User: Which surface does this nanobody cover on its target, the UPF0235 protein W02_18180 from an unclassified Nitrospira?

Target: MNHDMIVETEDGAVLRVQVQPRGSRTECVGRQGDALKIRTVSPPVDGMANEELIRFLASALTVPRAAVTIQSGSQSRQKRVKIRGVTAQYIAGRLIPKEREP

Starting nanobody: EVQLVESGGGLVQPGGSLRLSCAASGSISRIISMAWYRQAPGKGRELVAGITDDGKTHYADSVKGRFTISRDNAKNTLYLQMNSLRPEDTAVYYCAFVLVDPGTGSIVLYWGQGTLVTVSS

Predicted starting complex, target first:
């Protein structure tokens, strides 16, 4: 696992994300640089894209919404998101898309 | 594309039971997780129950012991058995699937249109 995207902590992990607002659907596209690129449908109005991001991560990682908090970058497209109760390996296995092979 | 269709909502008396279904159709590749959410009038949408691709379940405290989430993988259908219903369970119930897009490989969240559950004497 690349430590520049996901850093394990004592009670969970911190994930670096790059948010692309006004997409056609809520999705994790994959790695872009040292972050995971996540598209949101919401416009870049404060709170809307952040709430959509939090709900997406909670759903995909099957954790309570309260376990997911934006640790830094609330006003930025580049964010650090804390996710309690999971390991970095768990996050990677669920959010990093496997390449399709014939 | 993936479409989710909920069914099974309706009017029921307190203490009664309902079974919700959510059928997924379209280009379904890998399901990461499935969940039921609900939204009462004037409130935000909240998680009710979730189930992962390995079968682990999670429930909101307010429904533990009364609701049971289950799935039929052959039919790509999610269920919610709701027992001992209370007036505070009144809400529109939505299913949500997180899955891999077979064309792009992205992890995508899809929502259903919702089914109304009303618990009233």
């Amino acid at each position: 696992m690349n430590h520049d995207m996901i850093v394990e902590t004592e009670d969970g992990a911190v994930l670096r994300v790059q948010v692309q607002p006004r997409g056609s659907r809520t999705e994790c596209v994959g790695r872009q640089g040292d972050a995971l690129k996540i598209r949101t449908v919401s416009p870049p109005v404060d709170g809307m894209a952040n709430e959509e991001l939090i709900r997406f991560l909670a759903s995909a990682l099957t954790v309570p919404r309260a376990a997911v908090t934006i640790q830094s970058g609330s006003q930025s497209r580049q964010k650090r998101v804390k996710i309690r109760g999971v390991t970095a390996q768990y996050i990677a296995g669920r959010l990093i898309p496997k390449e399709r092979e014939p | 594309e993936v479409q989710l269709v909920e069914s099974g909502g309706g009017l029921v008396q307190p203490g009664g039971s309902l079974r919700l279904s959510c059928a997924a159709s379209g280009s379904i590749s890998r399901i990461i997780s499935m969940a039921w959410y609900r939204q009462a009038p004037g409130k935000g949408r909240e998680l009710v129950a979730g189930i992962t691709d390995d079968g682990k379940t999670h429930y909101a405290d307010s429904v533990k012991g009364r609701f049971t989430i289950s799935r039929d993988n052959a039919k790509n259908t999610l269920y919610l058995q709701m027992n001992s219903l209370r007036p505070e369970d009144t809400a529109v119930y939505y299913c949500a699937f997180v899955l891999v897009d077979p064309g792009t490989g992205s992890i995508v969240l899809y929502w259903g249109q919702g089914t109304l559950v009303t618990v009233s004497s």

Advisor: It covers the target's loop and strand from Arg25 to Cys28, plus helical patches around Phe56 and Arg94. Structures and binding effects here are all computed, with nothing measured. Numbering is sequential along each chain, rather than following an antibody scheme. Mutated residues are always the binder's.

User: What does glycine 105 to asparagine do in CDR3, where the glycine grazes target Pro97?

Advisor: Predicted affinity falls sharply, and no reliable pose emerges. So light a contact doesn't explain the loss.

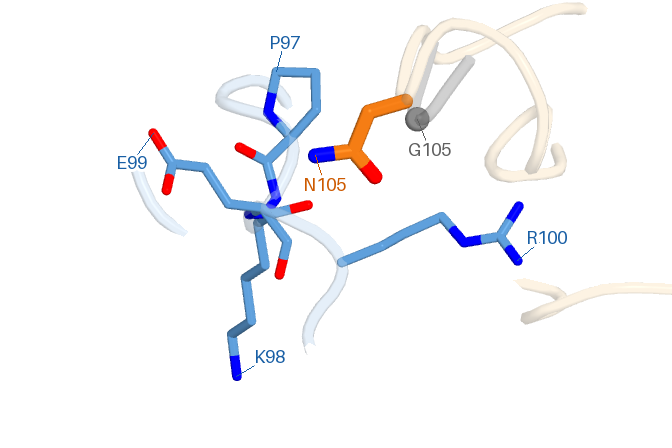
Glycine 105 to asparagine, overlaid on the earlier pose near target Pro97 and Arg100, with the old side chain gray, the new orange and target residues blue. Only one of the repeated predictions is pictured each time, with dashes for its possible hydrogen bonds; the text goes by what most predictions agree on, which may be fewer bonds.

User: How about serine 33 to alanine, histidine 58 to glutamine, glycine 103 to lysine and leucine 109 to valine?

Advisor: Ser33 hydrogen-bonds to target Ser59's backbone, His58 touches target Pro64, and Gly103 has no lasting partner. Leu109 pairs backbones with target Thr26 and rests against Phe56. The variant comes out far behind in the prediction, with an uncertain pose and no identifiable culprit.

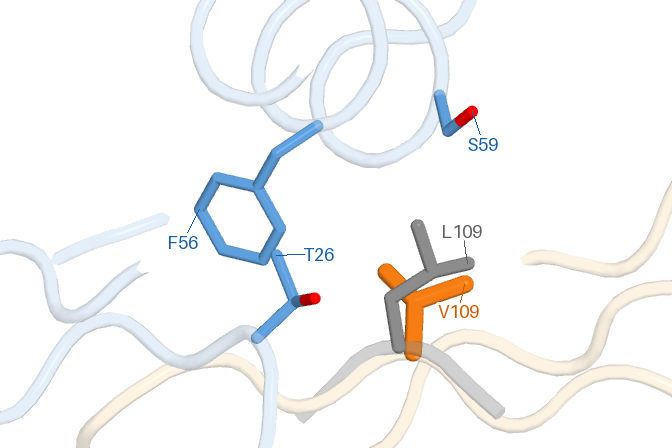
Leucine 109 to valine, overlaid on the earlier pose beside target Thr26, Phe56 and Ser59.

User: And aspartate 101 to serine, threonine 104 to lysine, serine 106 to arginine and leucine 109 to valine?

Advisor: Asp101 forms a salt bridge with target Arg25, which Thr104 brushes. Ser106 hydrogen-bonds to target Glu27, and Leu109 lies on Thr26 and Phe56. The calculation strongly disfavors the set and finds no dependable pose. Added positive charge near Arg25 may contribute.

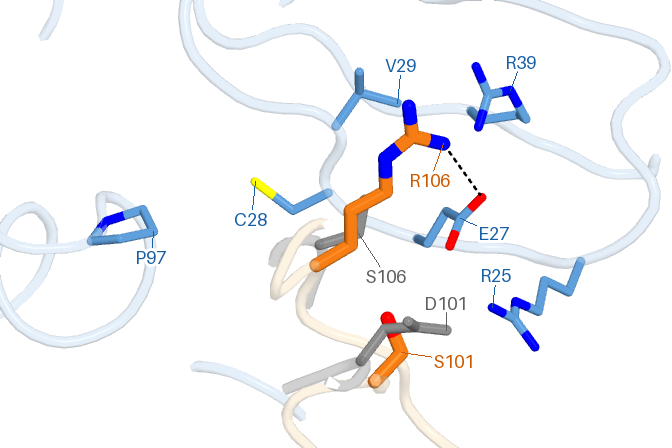
Serine 106 to arginine and aspartate 101 to serine, with target Arg25, Glu27 and Arg39.

User: What about isoleucine 107 to tyrosine? The isoleucine pairs backbones with target Cys28 and contacts Phe56 and Leu95.

Advisor: The predicted effect is strongly negative. Tyrosine keeps the pairing but leaves Phe56 to lie along target Arg94 through Pro97, suggesting the ring is too bulky for the original spot.

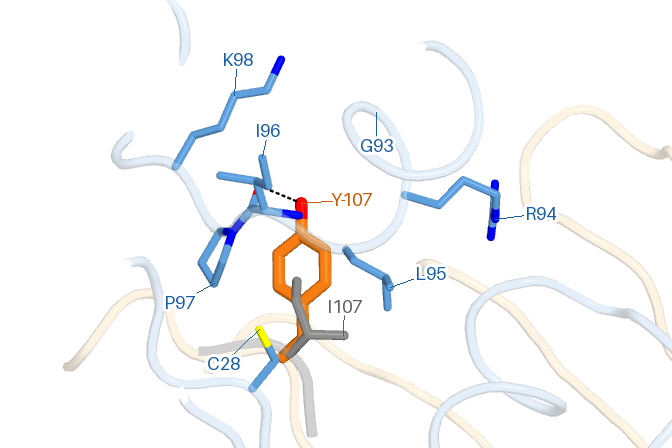
Isoleucine 107 to tyrosine, with target Cys28 and Gly93 through Lys98.

User: Take threonine 52 to serine, aspartate 101 to glutamate, serine 106 to leucine and isoleucine 107 to leucine.

Advisor: The old residues meet target Thr62, Arg25, Glu27 and the Phe56/Leu95 patch, respectively. Predicted affinity drops steeply. The pose is unresolved, so the cause is too.

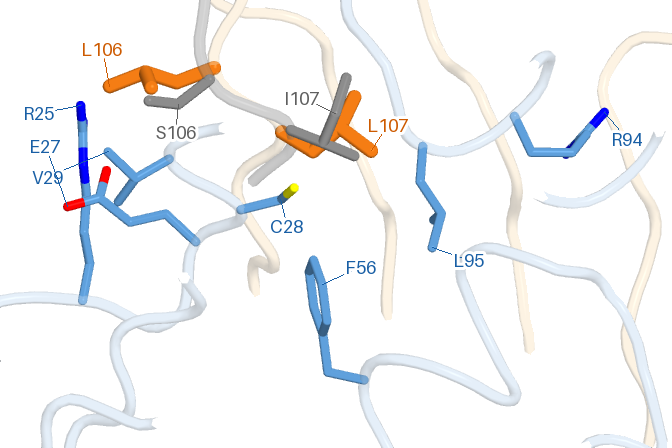
Isoleucine 107 to leucine and serine 106 to leucine, near target Glu27, Phe56 and Leu95.

User: What follows from threonine 52 to isoleucine, aspartate 53 to asparagine and leucine 109 to arginine?

Advisor: In CDR2, Thr52 touches target Thr62 and Asp53 bridges to Arg94, while Leu109 sits on Thr26 and Phe56. This variant lands far behind in the prediction. It docks differently, with Ile52 on target Met48 and Arg109 on Val41. Losing an acid and gaining a base may suit the original, arginine-rich site poorly.

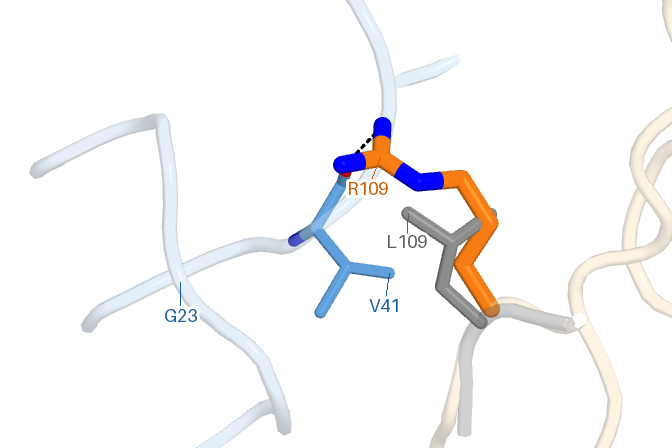
Leucine 109 to arginine near target Gly23 and Val41, with the old binder overlaid on the new pose.

User: And leucine 109 to glutamate alone, at that same Thr26 and Phe56 contact?

Advisor: Predicted affinity rises, making this the working design. Glutamate keeps the backbone pairing and Phe56 contact and adds a salt bridge to target Arg55. Its methylenes can cover the ring while its carboxylate reaches the charge, which probably explains the gain.

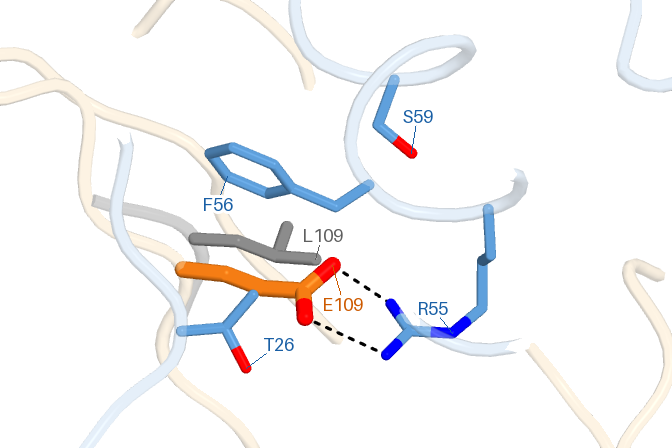
Leucine 109 to glutamate, with target Thr26, Arg55 and Phe56.

User: How does isoleucine 107 to tyrosine fare on this background, where the isoleucine touches target Cys28 and Phe56?

Advisor: It is heavily disfavored by the calculation, with no trustworthy pose. Bulk is again a plausible cause.

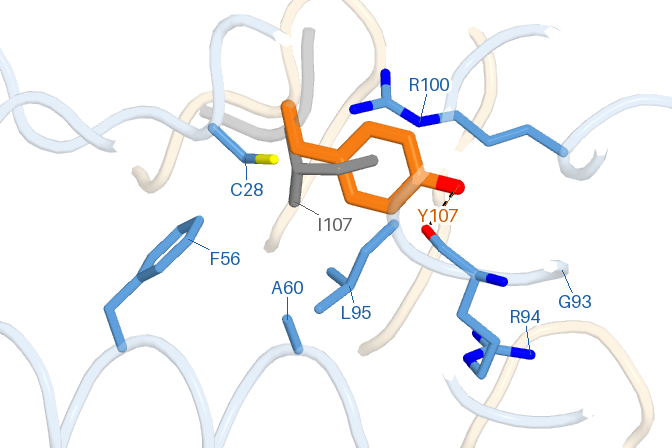
Isoleucine 107 to tyrosine, with target Cys28, Phe56 and Leu95.

User: What of threonine 52 to serine, lysine 56 to arginine and serine 106 to arginine?

Advisor: Thr52 touches target Thr62, Lys56 has no regular partner, and Ser106 now only skims target Glu27 through Val29. The variant comes out ahead in the prediction and becomes the working design. Ser52 retains Thr62, Arg56 hydrogen-bonds to target Tyr90, and Arg106 forms a salt bridge with Glu27 despite nearby target Arg39. Either new bond could help, but neither is isolated.

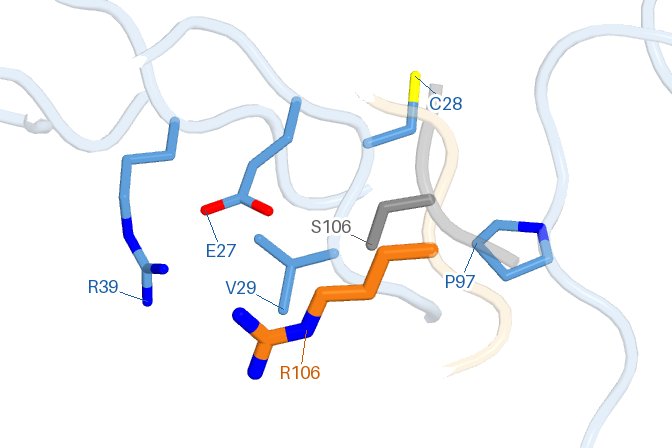
Serine 106 to arginine, with target Glu27, Val29 and Arg39.

User: Consider serine 33 to tryptophan, histidine 58 to arginine and valine 108 to glutamine.

Advisor: Ser33 sits against target Ser59 and Ala60, His58 against Pro64, and Val108 against Arg25 and Glu27. Predicted affinity plunges and the pose is undetermined. Tryptophan may crowd the helix, though all three mutations are suspects.

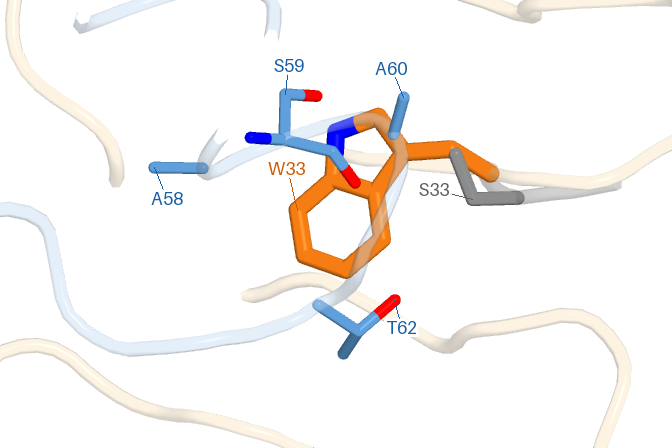
Serine 33 to tryptophan, overlaid on the earlier pose by target Ser59 and Ala60.

User: What about arginine 30 to phenylalanine, serine 33 to asparagine, isoleucine 51 to threonine and aspartate 53 to phenylalanine?

Advisor: Arg30 and Ser33 hydrogen-bond to the target backbone at Gly93 and Ser59. Ile51 grazes target Thr62, and Asp53 pairs with Arg94. The predicted effect is large and negative, without a credible pose, perhaps because several polar contacts are removed together.

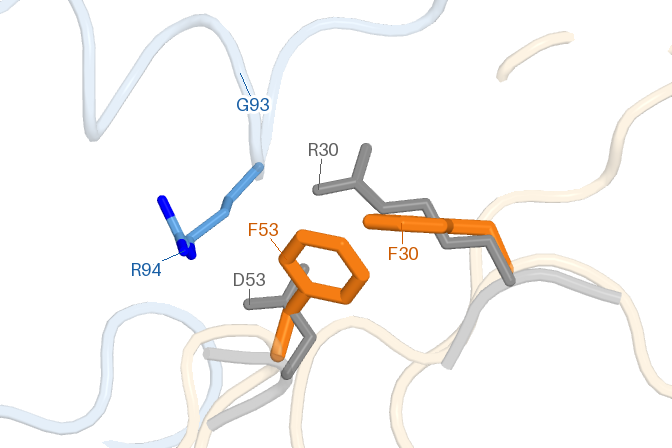
Arginine 30 to phenylalanine and aspartate 53 to phenylalanine, overlaid on the earlier pose near target Gly93 and Arg94.

User: And isoleucine 107 to methionine? The isoleucine now touches target Cys28, Leu95 and Pro97.

Advisor: Predicted affinity falls. Methionine holds the backbone pairing but shifts to target Ala60 and Arg94. A longer, unbranched chain seems to fit less well.

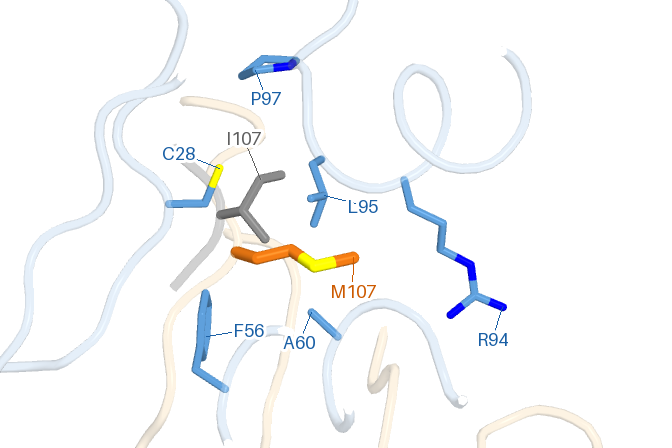
Isoleucine 107 to methionine, with target Cys28, Ala60 and Arg94.

User: Does threonine 104 to alanine matter, given that the threonine has no persistent target contact?

Advisor: The calculation strongly disfavors it. Alanine makes no lasting contact either, while binder Arg56 loses its bond to target Tyr90. An effect on loop shape is possible, but local contacts offer no explanation.

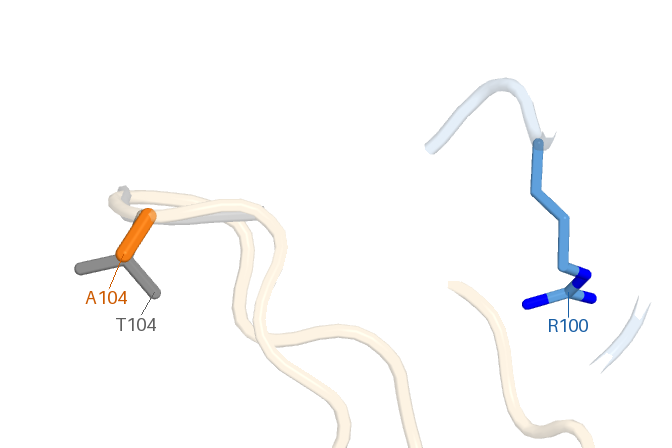
Threonine 104 to alanine, with target Arg100.

User: Now arginine 30 to isoleucine, isoleucine 32 to phenylalanine, serine 33 to glycine and threonine 104 to valine?

Advisor: The three CDR1 residues meet target Gly93, Arg94 and Ser59, respectively, and Thr104 is free. The variant trails badly in the prediction. Without a settled pose, the loss can't be apportioned.

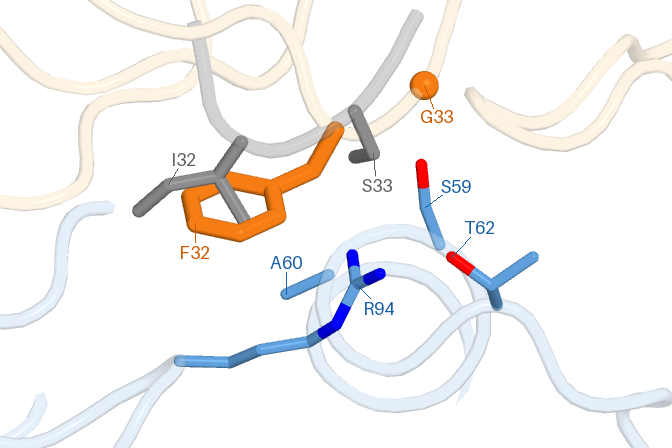
Isoleucine 32 to phenylalanine and serine 33 to glycine, near target Ser59, Ala60 and Arg94.

User: How about serine 52 to asparagine, threonine 57 to arginine, arginine 106 to tyrosine and isoleucine 107 to histidine?

Advisor: Ser52 and, faintly, Thr57 touch target Thr62. Arg106 bridges to target Glu27, and Ile107 nestles against Cys28, Leu95 and Pro97. Predicted affinity falls a long way, leaving no clear pose. Losing the bridge and putting a ring at 107 may both contribute.

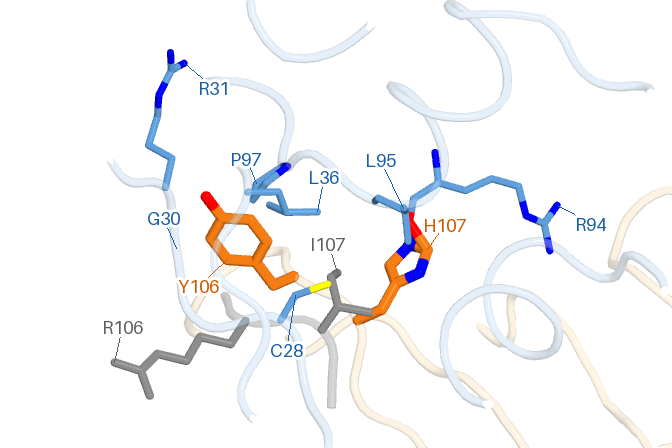
Arginine 106 to tyrosine and isoleucine 107 to histidine, near target Cys28, Leu95 and Pro97.

User: And methionine 34 to glutamine, arginine 56 to serine, proline 102 to alanine and isoleucine 107 to threonine?

Advisor: Met34 and Pro102 lack stable target contacts, Arg56 bonds to target Tyr90, and Ile107 has the partners just described. The predicted effect is positive, and all four enter the working design. Gln34 and Ser56 are free, so the Tyr90 bond appears dispensable, and Ala102 brushes target Arg100. Thr107 keeps target Cys28 and hydrogen-bonds to Arg94's backbone. Its branched shape and hydroxyl may help, though credit belongs to the set.

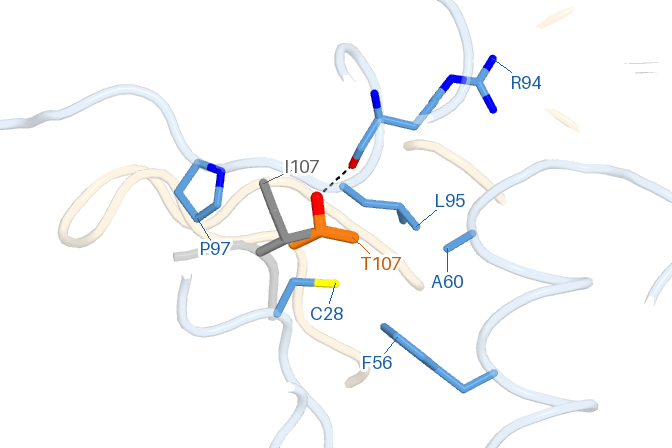
Isoleucine 107 to threonine, with target Cys28, Arg94 and Leu95.

User: What comes of arginine 30 to lysine, valine 98 to alanine and glycine 105 to arginine?

Advisor: Arg30 lies near target Arg94, Val98 covers Ser59 and Ala60, and Gly105 skims Pro97, Lys98 and Arg100. Predicted affinity is about unchanged, so the working design stays. Lys30 remains near Arg94, Ala98 keeps only Ser59, and Arg105 leans on Arg100, where packing may offset repulsion. Glycine at 105 is apparently not essential.

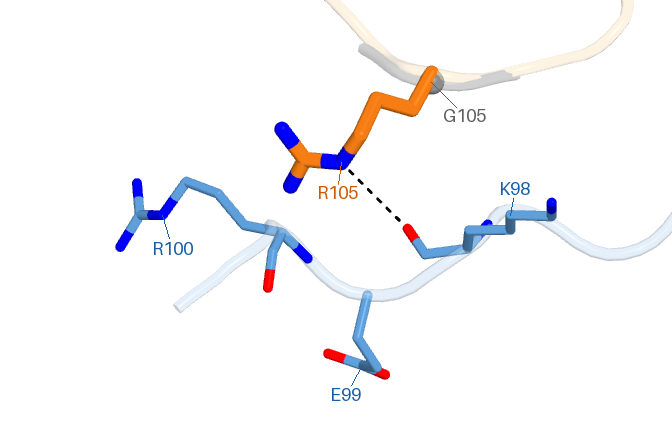
Glycine 105 to arginine, with target Lys98, Glu99 and Arg100.

User: What about threonine 107 to lysine, where the threonine bonds to the backbones of target Cys28 and Arg94?

Advisor: It is strongly disfavored by the calculation. Lysine keeps the Cys28 pairing and lies on Arg94 and Leu95 but loses the other hydrogen bond. Its length and positive charge probably both suit this spot poorly.

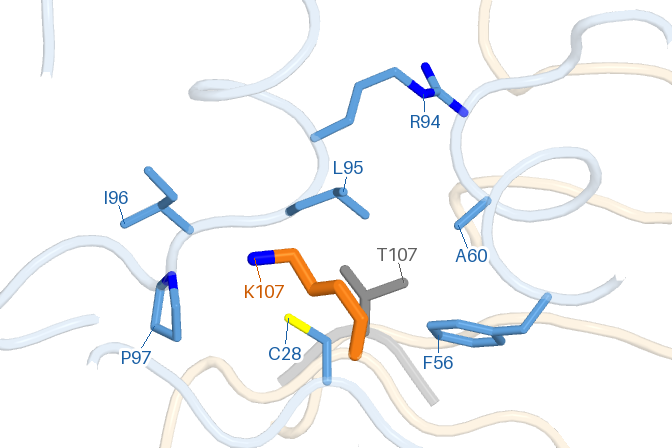
Threonine 107 to lysine, with target Cys28, Arg94 and Leu95.

User: And threonine 104 to asparagine, glycine 105 to arginine and glutamate 109 to isoleucine?

Advisor: Thr104 and Gly105 graze the target around Arg100, and Glu109 bridges to Arg55. The variant finishes well behind in the prediction. Asn104 is free, Arg105 touches target Lys98, and Ile109 holds Thr26 and Phe56 without the bridge. That loss is a likely cause, although position 104 has also been sensitive.

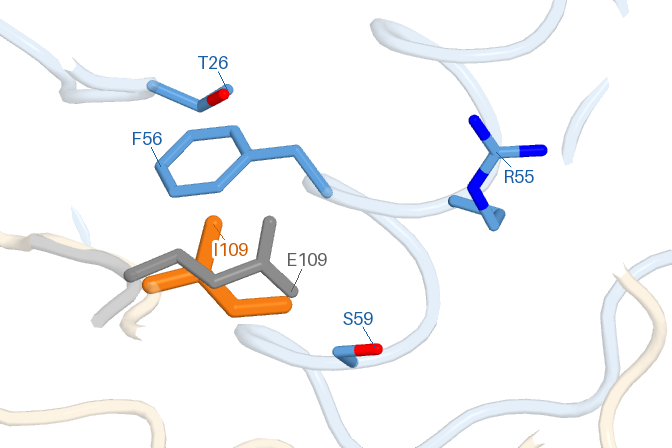
Glutamate 109 to isoleucine, with target Thr26, Arg55 and Phe56.

User: Which design is best overall, and what does this target want?

Advisor: The working design carrying Gln34, Ser52, Ser56, Ala102, Arg106, Thr107 and Glu109 has a confidently modelled interface and far higher predicted affinity than the start.

Final nanobody: EVQLVESGGGLVQPGGSLRLSCAASGSISRIISQAWYRQAPGKGRELVAGISDDGSTHYADSVKGRFTISRDNAKNTLYLQMNSLRPEDTAVYYCAFVLVDAGTGRTVEYWGQGTLVTVSS

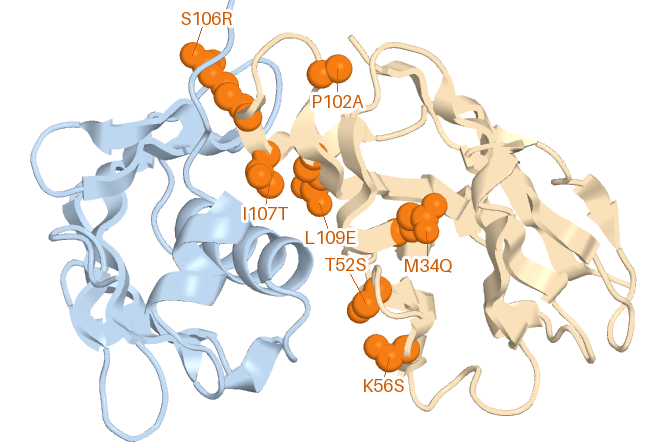
The final complex, with the target pale blue, the binder pale orange and side chains that differ from the start as orange spheres.

The predictions favor a CDR3 that pairs backbones with target Thr26 and Cys28 through binder positions 109 and 107. They favor glutamate at 109, reaching target Arg55, and a compact, beta-branched threonine or isoleucine at 107. Arginine at 106 complements target Glu27, though it is never tested alone. Around this core, the favored designs keep binder Ser33 against target Ser59, Asp53 against Arg94 and Val108 against Arg25 and Glu27. The calculations argue against rings or long chains at 107, against giving up the acid at 109, and against assuming that lightly contacting positions such as 104 and 105 can change freely.